# Substitutions in a minibinder against a Hymenobacteraceae acyltransferase

The target is an acyltransferase from Hymenobacteraceae.

Target sequence: MKIIEPATTEQFEQYYRLRYQALREPWGQPEGSERLDDDASAIHAMLMNDAGEAVGVCRLHLNTLQEGQLRLMGIRKDQQGKQLGNKLIRYLEERARALGAERMTLEARDYAVNFYRRNGYEVVEKTYLLFGSIQHYRMAKQL

Starting minibinder: SRRRRAYAEAMAEIAGKKLTPAEFEALATRLVREKGRAHGLSEEQERALIYVAMYAYDKATGRPPQHERDRMRYGDQ

Computed backbone of the complex, before any changes:
């Protein structure tokens, strides 16, 4: 498996299809909701298998000159539980360091908190309740 | 650093202007690219600084940052 930053139309189609399937479709959100206005200013990473299929996606942006934020981590359903998200995290942490970030933050759903803890993140606060039922937490790591 | 200097120079030229979000984004984009090129930044570094500028604008004007607006609309993490 390898990580690429999507660049071609076809690569972005795979990227956004996986974002939709992982993060929108299970919650009944409409097609197109996977495309965000600020995506053009973010760094996008896509984990590819040896067959050239996208199996993971995530994005990075900087909030300040010193703080990066990971968003929209999605793993293809048949690849979940294989700890593939750690590869995307490590890749984007290095990209953030290269841009001058000294810390990384993210918001995790309650059932992802332990995954991010295993990657060196700590809970810093309780944030919001998604769809009236799914608690989210802000987590952070010094880079 | 070159990125800190480029950013500070761009924001100094915007200081004191009362701008809508779209006007701010357009002006910040132009100035960050101009100062970034003058200081030898890559295009990627410039894009990252534009996001930093928009985040700061949102905080200063009481506008929720883009990821918080997405959270309110889509429930994004």
């Amino acid at each position: 498996m390898k990580i690429i930053e999507p660049a071609t139309t076809e690569q972005f189609e795979q990227y956004y299809r996986l974002r939709y399937q992982a993060l929108r479709e299970p919650w009944g959100q409409p097609e197109g909701s996977e495309r965000l206005d600020d995506d053009a200013s973010a760094i996008h990473a896509m984990l590819m298998n040896d067959a050239g299929e996208a199996v993971g996606v995530c994005r990075l942006h900087l909030n300040t000159l010193q703080e990066g934020q990971l968003r929209l981590m999605g793993i293809r359903k048949d690849q979940q539980g294989k700890q593939l998200g750690n590869k995307l995290i490590r890749y984007l942490e290095e990209r953030a360091r290269a841009l001058g970030a000294e810390r990384m933050t993210l918001e995790a759903r309650d059932y992802a908190v332990n995954f991010y803890r295993r990657n060196g993140y700590e809970v810093v606060e309780k944030t919001y309740l998604l769809f009236g039922s799914i608690q989210h937490y802000r987590m952070a790591k010094q880079l | 650093s070159r990125r800190r200097r480029a950013y500070a120079e761009a924001m100094a030229e915007i200081a004191g202007k009362k701008l809508t979000p779209a006007e701010f984004e357009a002006l910040a984009t132009r100035l960050v690219r101009e100062k970034g090129r003058a200081h030898g930044l890559s295009e990627e570094q410039e894009r990252a600084l534009i996001y930093v500028a928009m985040y700061a604008y949102d905080k200063a004007t009481g506008r929720p940052p883009q990821h918080e607006r997405d959270r309110m609309r889509y429930g994004d993490q």

All structures and binding changes described here are computed predictions, and none has been checked by experiment.

## Trial 1: Q45F

Binding is evaluated for Q45F, which is predicted to hurt it. In the binder's third helix, Q45 only grazes target L99. Phenylalanine rests against target A98 and L99, but the binder shifts, and its R3 loses a hydrogen bond to the backbone of target G100. The ring may gain its local contact at the expense of the overall fit. The starting design remains the incumbent, meaning the best design so far and the basis for the next trial.

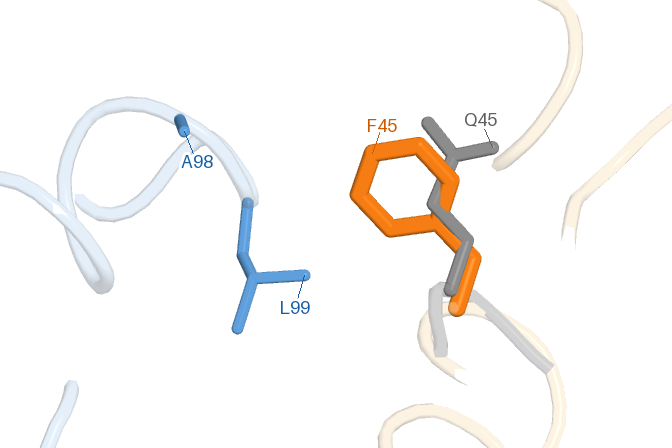
Q45F beside target A98 and L99, with the old side chain in gray, the new one in orange and target residues in blue. In every panel, a dashed line is a polar contact in that particular model; only those that persist from model to model count as bonds in the text.

## Trial 2: A48I

Against the target, the A48I form is predicted to perform better than the incumbent. A48, in helix 3, touches only target L62, whereas isoleucine also reaches I43 and L99. A larger, branched aliphatic side chain probably fills this hydrophobic patch more completely.

Other contacts adjust too. Binder R47 gains a hydrogen bond to the backbone of target A40, and binder H67 meets target H61. Binder R3 trades its hydrogen bonds to the target backbone at L65 and G100 for one at A98. The A48I design becomes the incumbent.

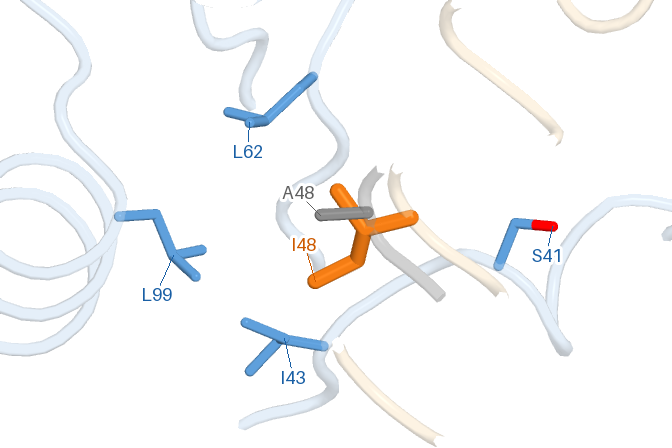
A48I with target S41, I43, L62 and L99.

## Trial 3: V52Y

With V52Y, the modelled association with the target seems to deteriorate sharply. V52 lies one turn along helix 3 from I48 and sits against target L62 and T64. The variant cannot be placed reliably on the target, so its contacts are unknown. A reasonable inference is that tyrosine is too bulky for a space that accommodates valine. V52 stays.

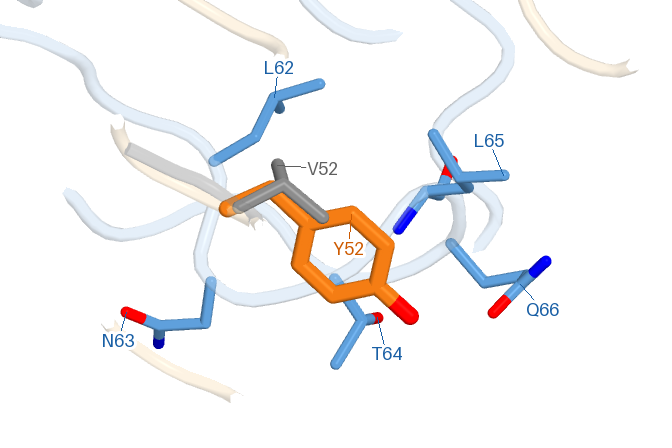
V52Y laid onto the earlier design's pose, near target L62, N63, T64 and L65.

## Trial 4: Y7E/R47V/D76Y

Upon Y7E/R47V/D76Y, the complex is expected to form far less readily. In the incumbent, Y7 in helix 1 leans on target L65, R47 in helix 3 hydrogen-bonds to the backbone of target A40, and D76 in the terminal loop forms a salt bridge with target R71. Each substitution changes the chemistry behind one of these contacts. No dependable model of the complex emerges, and this trial alone cannot apportion the loss. The incumbent is unchanged.

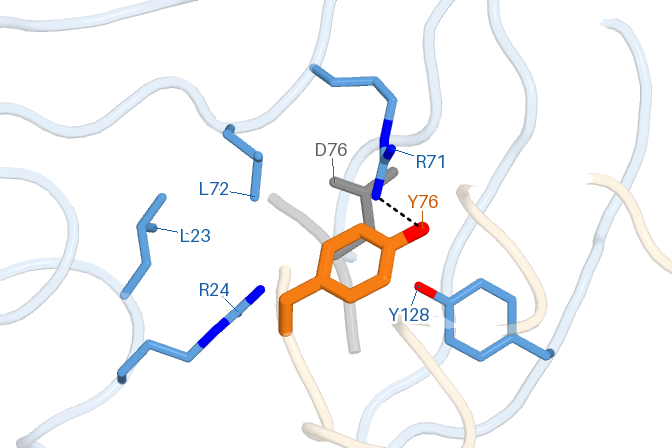
D76Y with target R24, R71, L72 and Y128.

## Trial 5: R4P/Y7M/Q77I

Once R4P/Y7M/Q77I is introduced, the binder is predicted to hold the target more loosely. In helix 1, P4 settles against target L65, which R4 only brushed, while M7 loses the tyrosine's contact with that leucine. At the binder's C terminus, I77 replaces glancing contacts with firmer ones to target W27, R109 and L130. Binder R3 also loses its hydrogen bond to target A98.

Losing the ring or putting proline in helix 1 could outweigh the new packing, but these effects are not separated. None of the substitutions is kept.

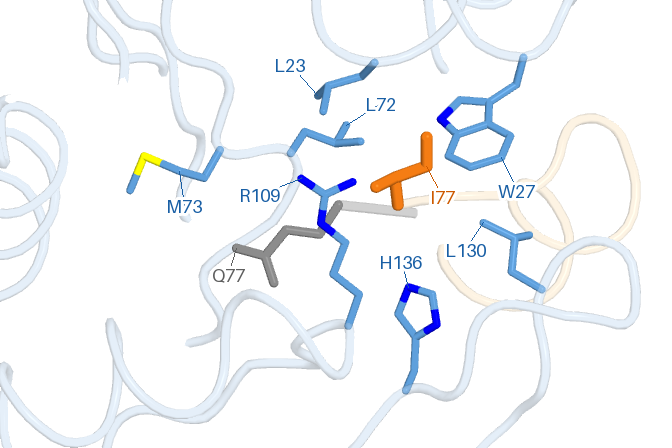
Q77I among target residues including W27, R109 and L130.

## Trial 6: V52L/R71T/D76Q

With V52L/R71T/D76Q, predicted binding suffers greatly. The binder's R71, in helix 4, ordinarily pairs with target E107 and lies against target Y128. Binder D76 pairs with the target's own R71. Threonine and glutamine cannot form those salt bridges, and leucine adds bulk where binder V52 meets target L62 and T64. Either lost charge pairing or crowding could matter, but there is no trustworthy bound structure to consult. The incumbent stands.

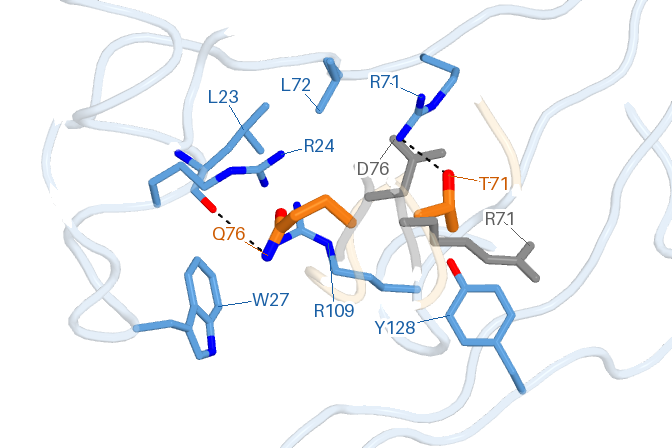
Binder substitutions D76Q and R71T near target R24, R71, R109 and Y128.

## Trial 7: R73K

Binding is evaluated for R73K, which is predicted neither to help nor to hurt. R73 in helix 4 has no lasting contact with the target, and lysine only skims target Q29. Keeping the positive charge at a peripheral position plausibly changes little. The incumbent retains R73.

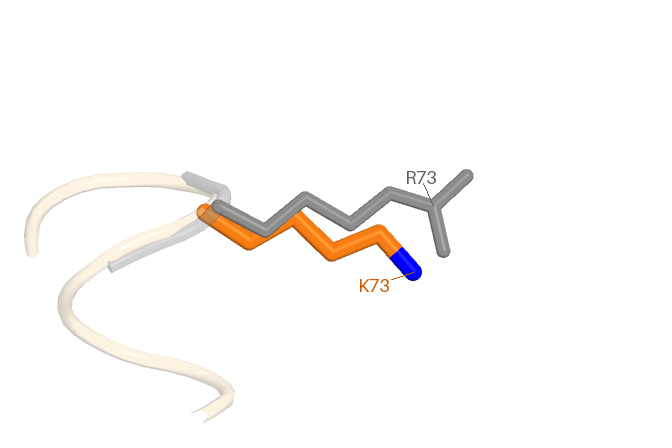
R73K, with no target residue close enough to be drawn.

## Trial 8: Y7W

The Y7W form is predicted to perform worse against the target than the incumbent. Both rings reach from helix 1 to target L65. The variant even gains a hydrogen bond from binder Y51 to target D38 and a contact between binder Q77 and target R109. These contacts do not explain the decline. Y7 stays.

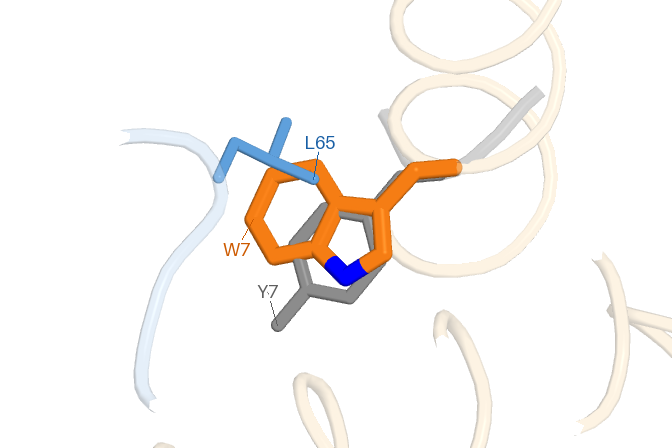
Y7W beside target L65.

## Trial 9: Y55L/Y74M/G75S

With Y55L/Y74M/G75S, the modelled association seems to hold. In helix 3, L55 keeps the tyrosine's contact with target N63 but loses T64. In helix 4, M74 lies against target R24, whereas Y74 met target S33. In the loop that follows, S75 adds a hydroxyl that hydrogen-bonds to target R109.

Elsewhere, binder R4 gains a salt bridge with target E102, while binder R47 and H67 lose their hydrogen bonds to target A40 and Q69, respectively. Gains and losses may cancel, and the substitutions are not carried forward.

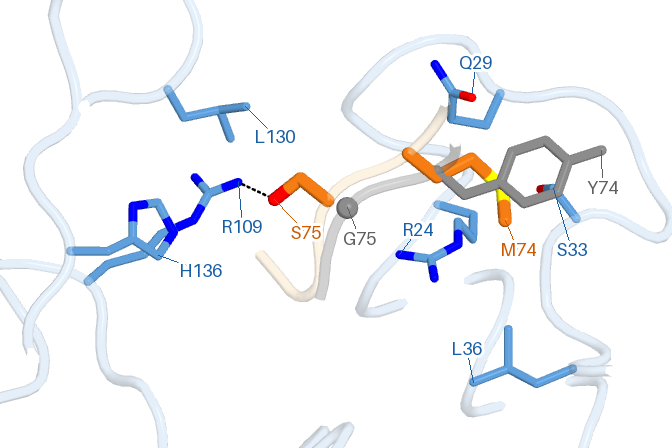
Y74M and G75S with target R24, S33, L36 and R109.

## Trial 10: R47H/I48L/D70K

Upon R47H/I48L/D70K, the complex is expected to form much less readily. In helix 3, H47 lacks the arginine's hydrogen bond to target A40, and L48 touches target L62 and L99 but misses I43. In helix 4, D70 sits near the like charges of target D37 and D38. Lysine might seem a natural partner for those acids, yet K70 makes no persistent target contact. Reversing a charge does not guarantee a salt bridge. No single substitution can be blamed, and the incumbent stands.

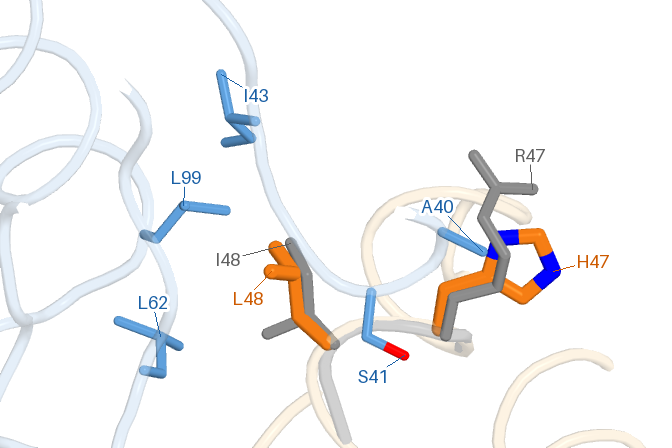
I48L and R47H with target A40, S41, I43, L62 and L99.

## Trial 11: I48H

Once I48H is introduced, the binder is predicted to hold the target far more loosely. Histidine still reaches target I43 and L99 but loses L62, which even alanine touched. Binder R3 also gives up its hydrogen bond to target A98. A flat, polar ring probably suits this aliphatic patch poorly, since burying its nitrogens without partners is costly. I48 stays.

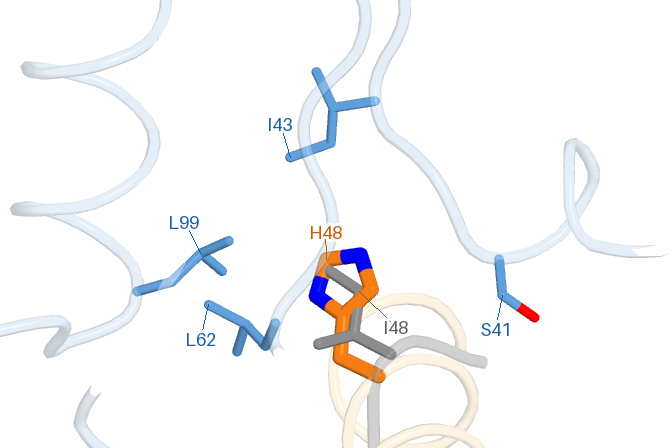
I48H with target S41, I43, L62 and L99.

## Trial 12: D76Y

With D76Y alone, predicted binding is essentially unaffected. The binder's terminal loop gives up its salt bridge with target R71, and the tyrosine lies against target R24 and L36. Binder R73 also gains a salt bridge with target D37, so the new interactions may compensate for the old one. This suggests that the loss in trial 4 depends on Y7E, R47V or the combination of substitutions. The incumbent keeps D76.

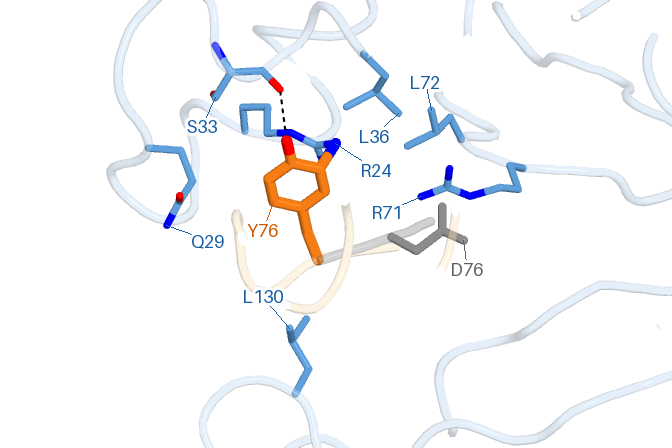
D76Y among target residues including R24, L36 and R71.

## Trial 13: Q66P

Binding is evaluated for Q66P, which makes no clear difference in the prediction. Proline, early in helix 4, touches target D38 just as glutamine does. It is often tolerated near the start of a helix, where its missing backbone NH matters less. Binder I48 loses contact with target I43, while binder R4 and Y51 gain polar interactions with target E102 and D38, respectively. The incumbent is unchanged.

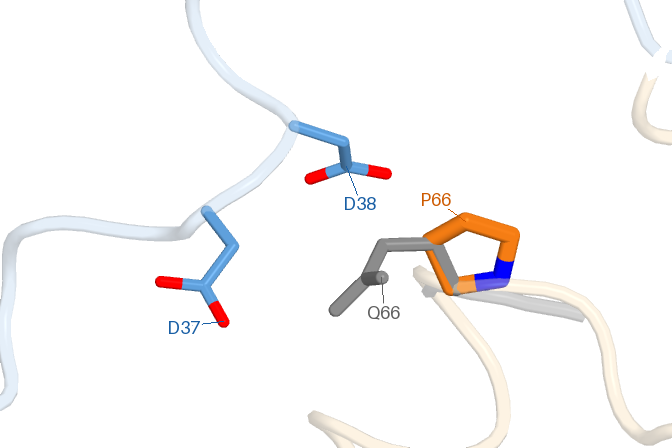
Q66P beside target D37 and D38.

## Trial 14: A6L

Against the target, the A6L form is predicted to perform on a par with the incumbent. Neither side chain at this helix 1 position engages the target consistently. Nearby, binder R4 gains contacts with target L65 and E102, and binder R3 loses its bond to target A98. Extra hydrophobic bulk seems to offer little where it does not reach the target. A6 stays.

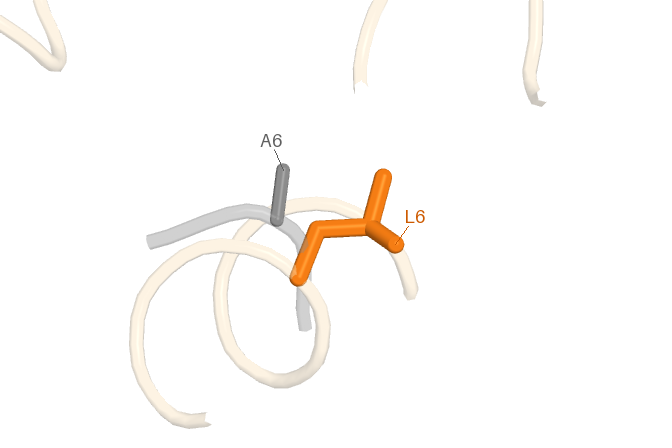
A6L, with no target residue near enough to be shown.

## Trial 15: E44Q/Q66P/H67P

With E44Q/Q66P/H67P, the modelled association seems to improve. In helix 3, E44 forms a salt bridge with target R95 but also lies near the like charge of target E5. Neutral glutamine removes both the attraction and the repulsion, leaving only light contact.

In helix 4, P66 still touches target D38. P67 rests against target R71 and gives up the histidine's contacts with target H61 and Q69. Binder D70 now forms a salt bridge with target R71, and binder Y51 hydrogen-bonds to target D38.

Relief of repulsion or a better-seated helix 4 could account for the gain. Q66P alone was neutral, which points toward E44Q, H67P or a joint effect without isolating any of them. All three substitutions join A48I in the new incumbent.

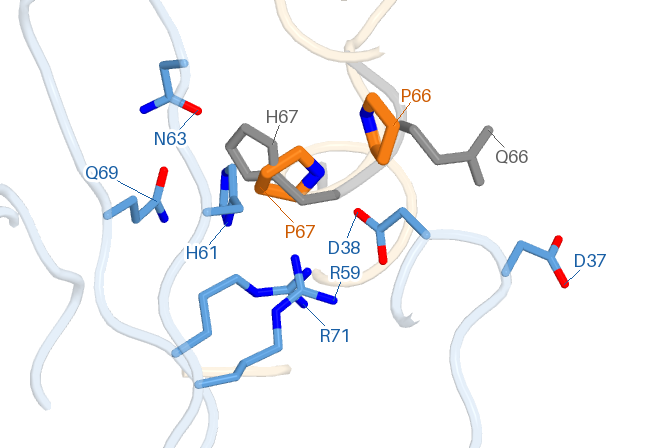
H67P and Q66P with target D38, H61, Q69 and R71.

## Trial 16: R47M/L49P/Y74R

Upon R47M/L49P/Y74R, the complex is expected to form far less readily. Methionine cannot supply the side-chain hydrogen bond from binder R47 to target A40. Binder L49 has only marginal contact with target L65, but proline in the middle of helix 3 could distort the segment carrying I48, Y51 and V52. In helix 4, Y74R puts a positive charge where a ring lay against target R24, S33 and L36. These explanations remain conjectures, because the variant has no reliable bound arrangement. It is set aside.

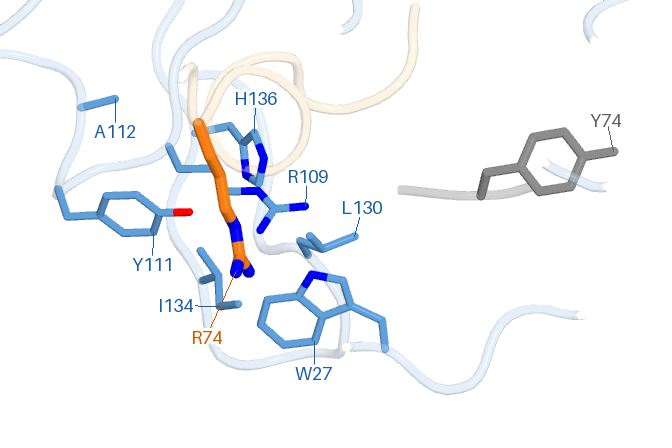
Y74R laid onto the earlier design's pose, near target W27, R109, Y111 and L130.

## Trial 17: Y55D/P67D/D76N

Once Y55D/P67D/D76N is introduced, the binder is predicted to hold the target much more loosely. In the incumbent, Y55 in helix 3 touches target N63, and P67 in helix 4 touches target R71. In the loop, D76 now forms salt bridges with target R24 and R71.

The variant removes the charge of D76 and puts acids at two packing positions, one close to the target's acidic D37 and D38. Its placement on the target is too uncertain to reveal new contacts, and the individual effects are unresolved. The incumbent stands.

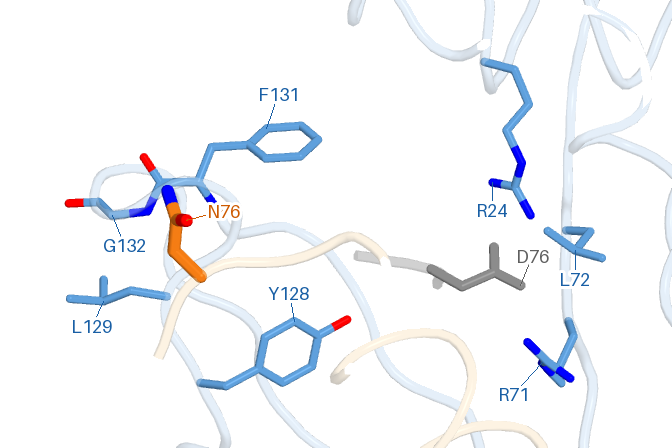
D76N laid onto the earlier design's pose, near target R24, R71, L72 and Y128.

## The final design

The best design overall carries E44Q/A48I/Q66P/H67P. It is predicted to bind far better than the starting design, and its interface is modelled with confidence.

Final sequence: SRRRRAYAEAMAEIAGKKLTPAEFEALATRLVREKGRAHGLSEQQERILIYVAMYAYDKATGRPPPPERDRMRYGDQ

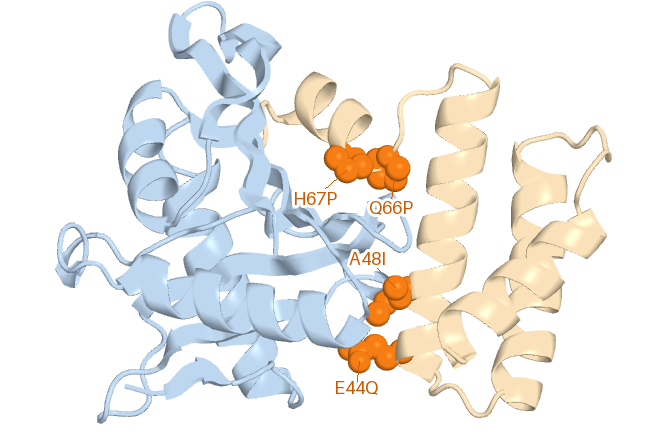
The whole final complex, with the target in pale blue, the binder in pale orange and the side chains that differ from the start as orange spheres.

## What this target wants from a binder

The predictions favor a closely fitted hydrophobic face on helix 3. At binder position 48, isoleucine covers target I43, L62 and L99 and outperforms both alanine and histidine. At position 52, compact valine fits against target L62, T64 and L65, where tyrosine fares far worse. Binder Y51, never varied, contacts target D38, S41, H61 and L62. Its hydrogen bond to D38 appears in both better and worse variants, so it is a poor guide by itself.

Around this core, the predictions favor tyrosine over tryptophan at binder position 7, against target L65. Binder R3 and R47 donate hydrogen bonds to the target backbone at L99 and A40, though neither is tested alone. Neutral Q44 and prolines at 66 and 67 are favored as a set.

Helix 4 and the terminal loop supply complementary charges. Binder D70 pairs with target R71, binder R71 with target E107, and binder D76 with target R24 and R71. There is some latitude: in the A48I background, D76Y, R73K and Y55L/Y74M/G75S each leave predicted binding about the same.

The predictions argue against a polar ring at binder position 48 and added aromatic bulk at 7, 45 or 52. Less directly, since the evidence comes from combined substitutions, they discourage proline within helix 3, replacing R47, placing acids at 55 and 67, and removing several salt bridges at once.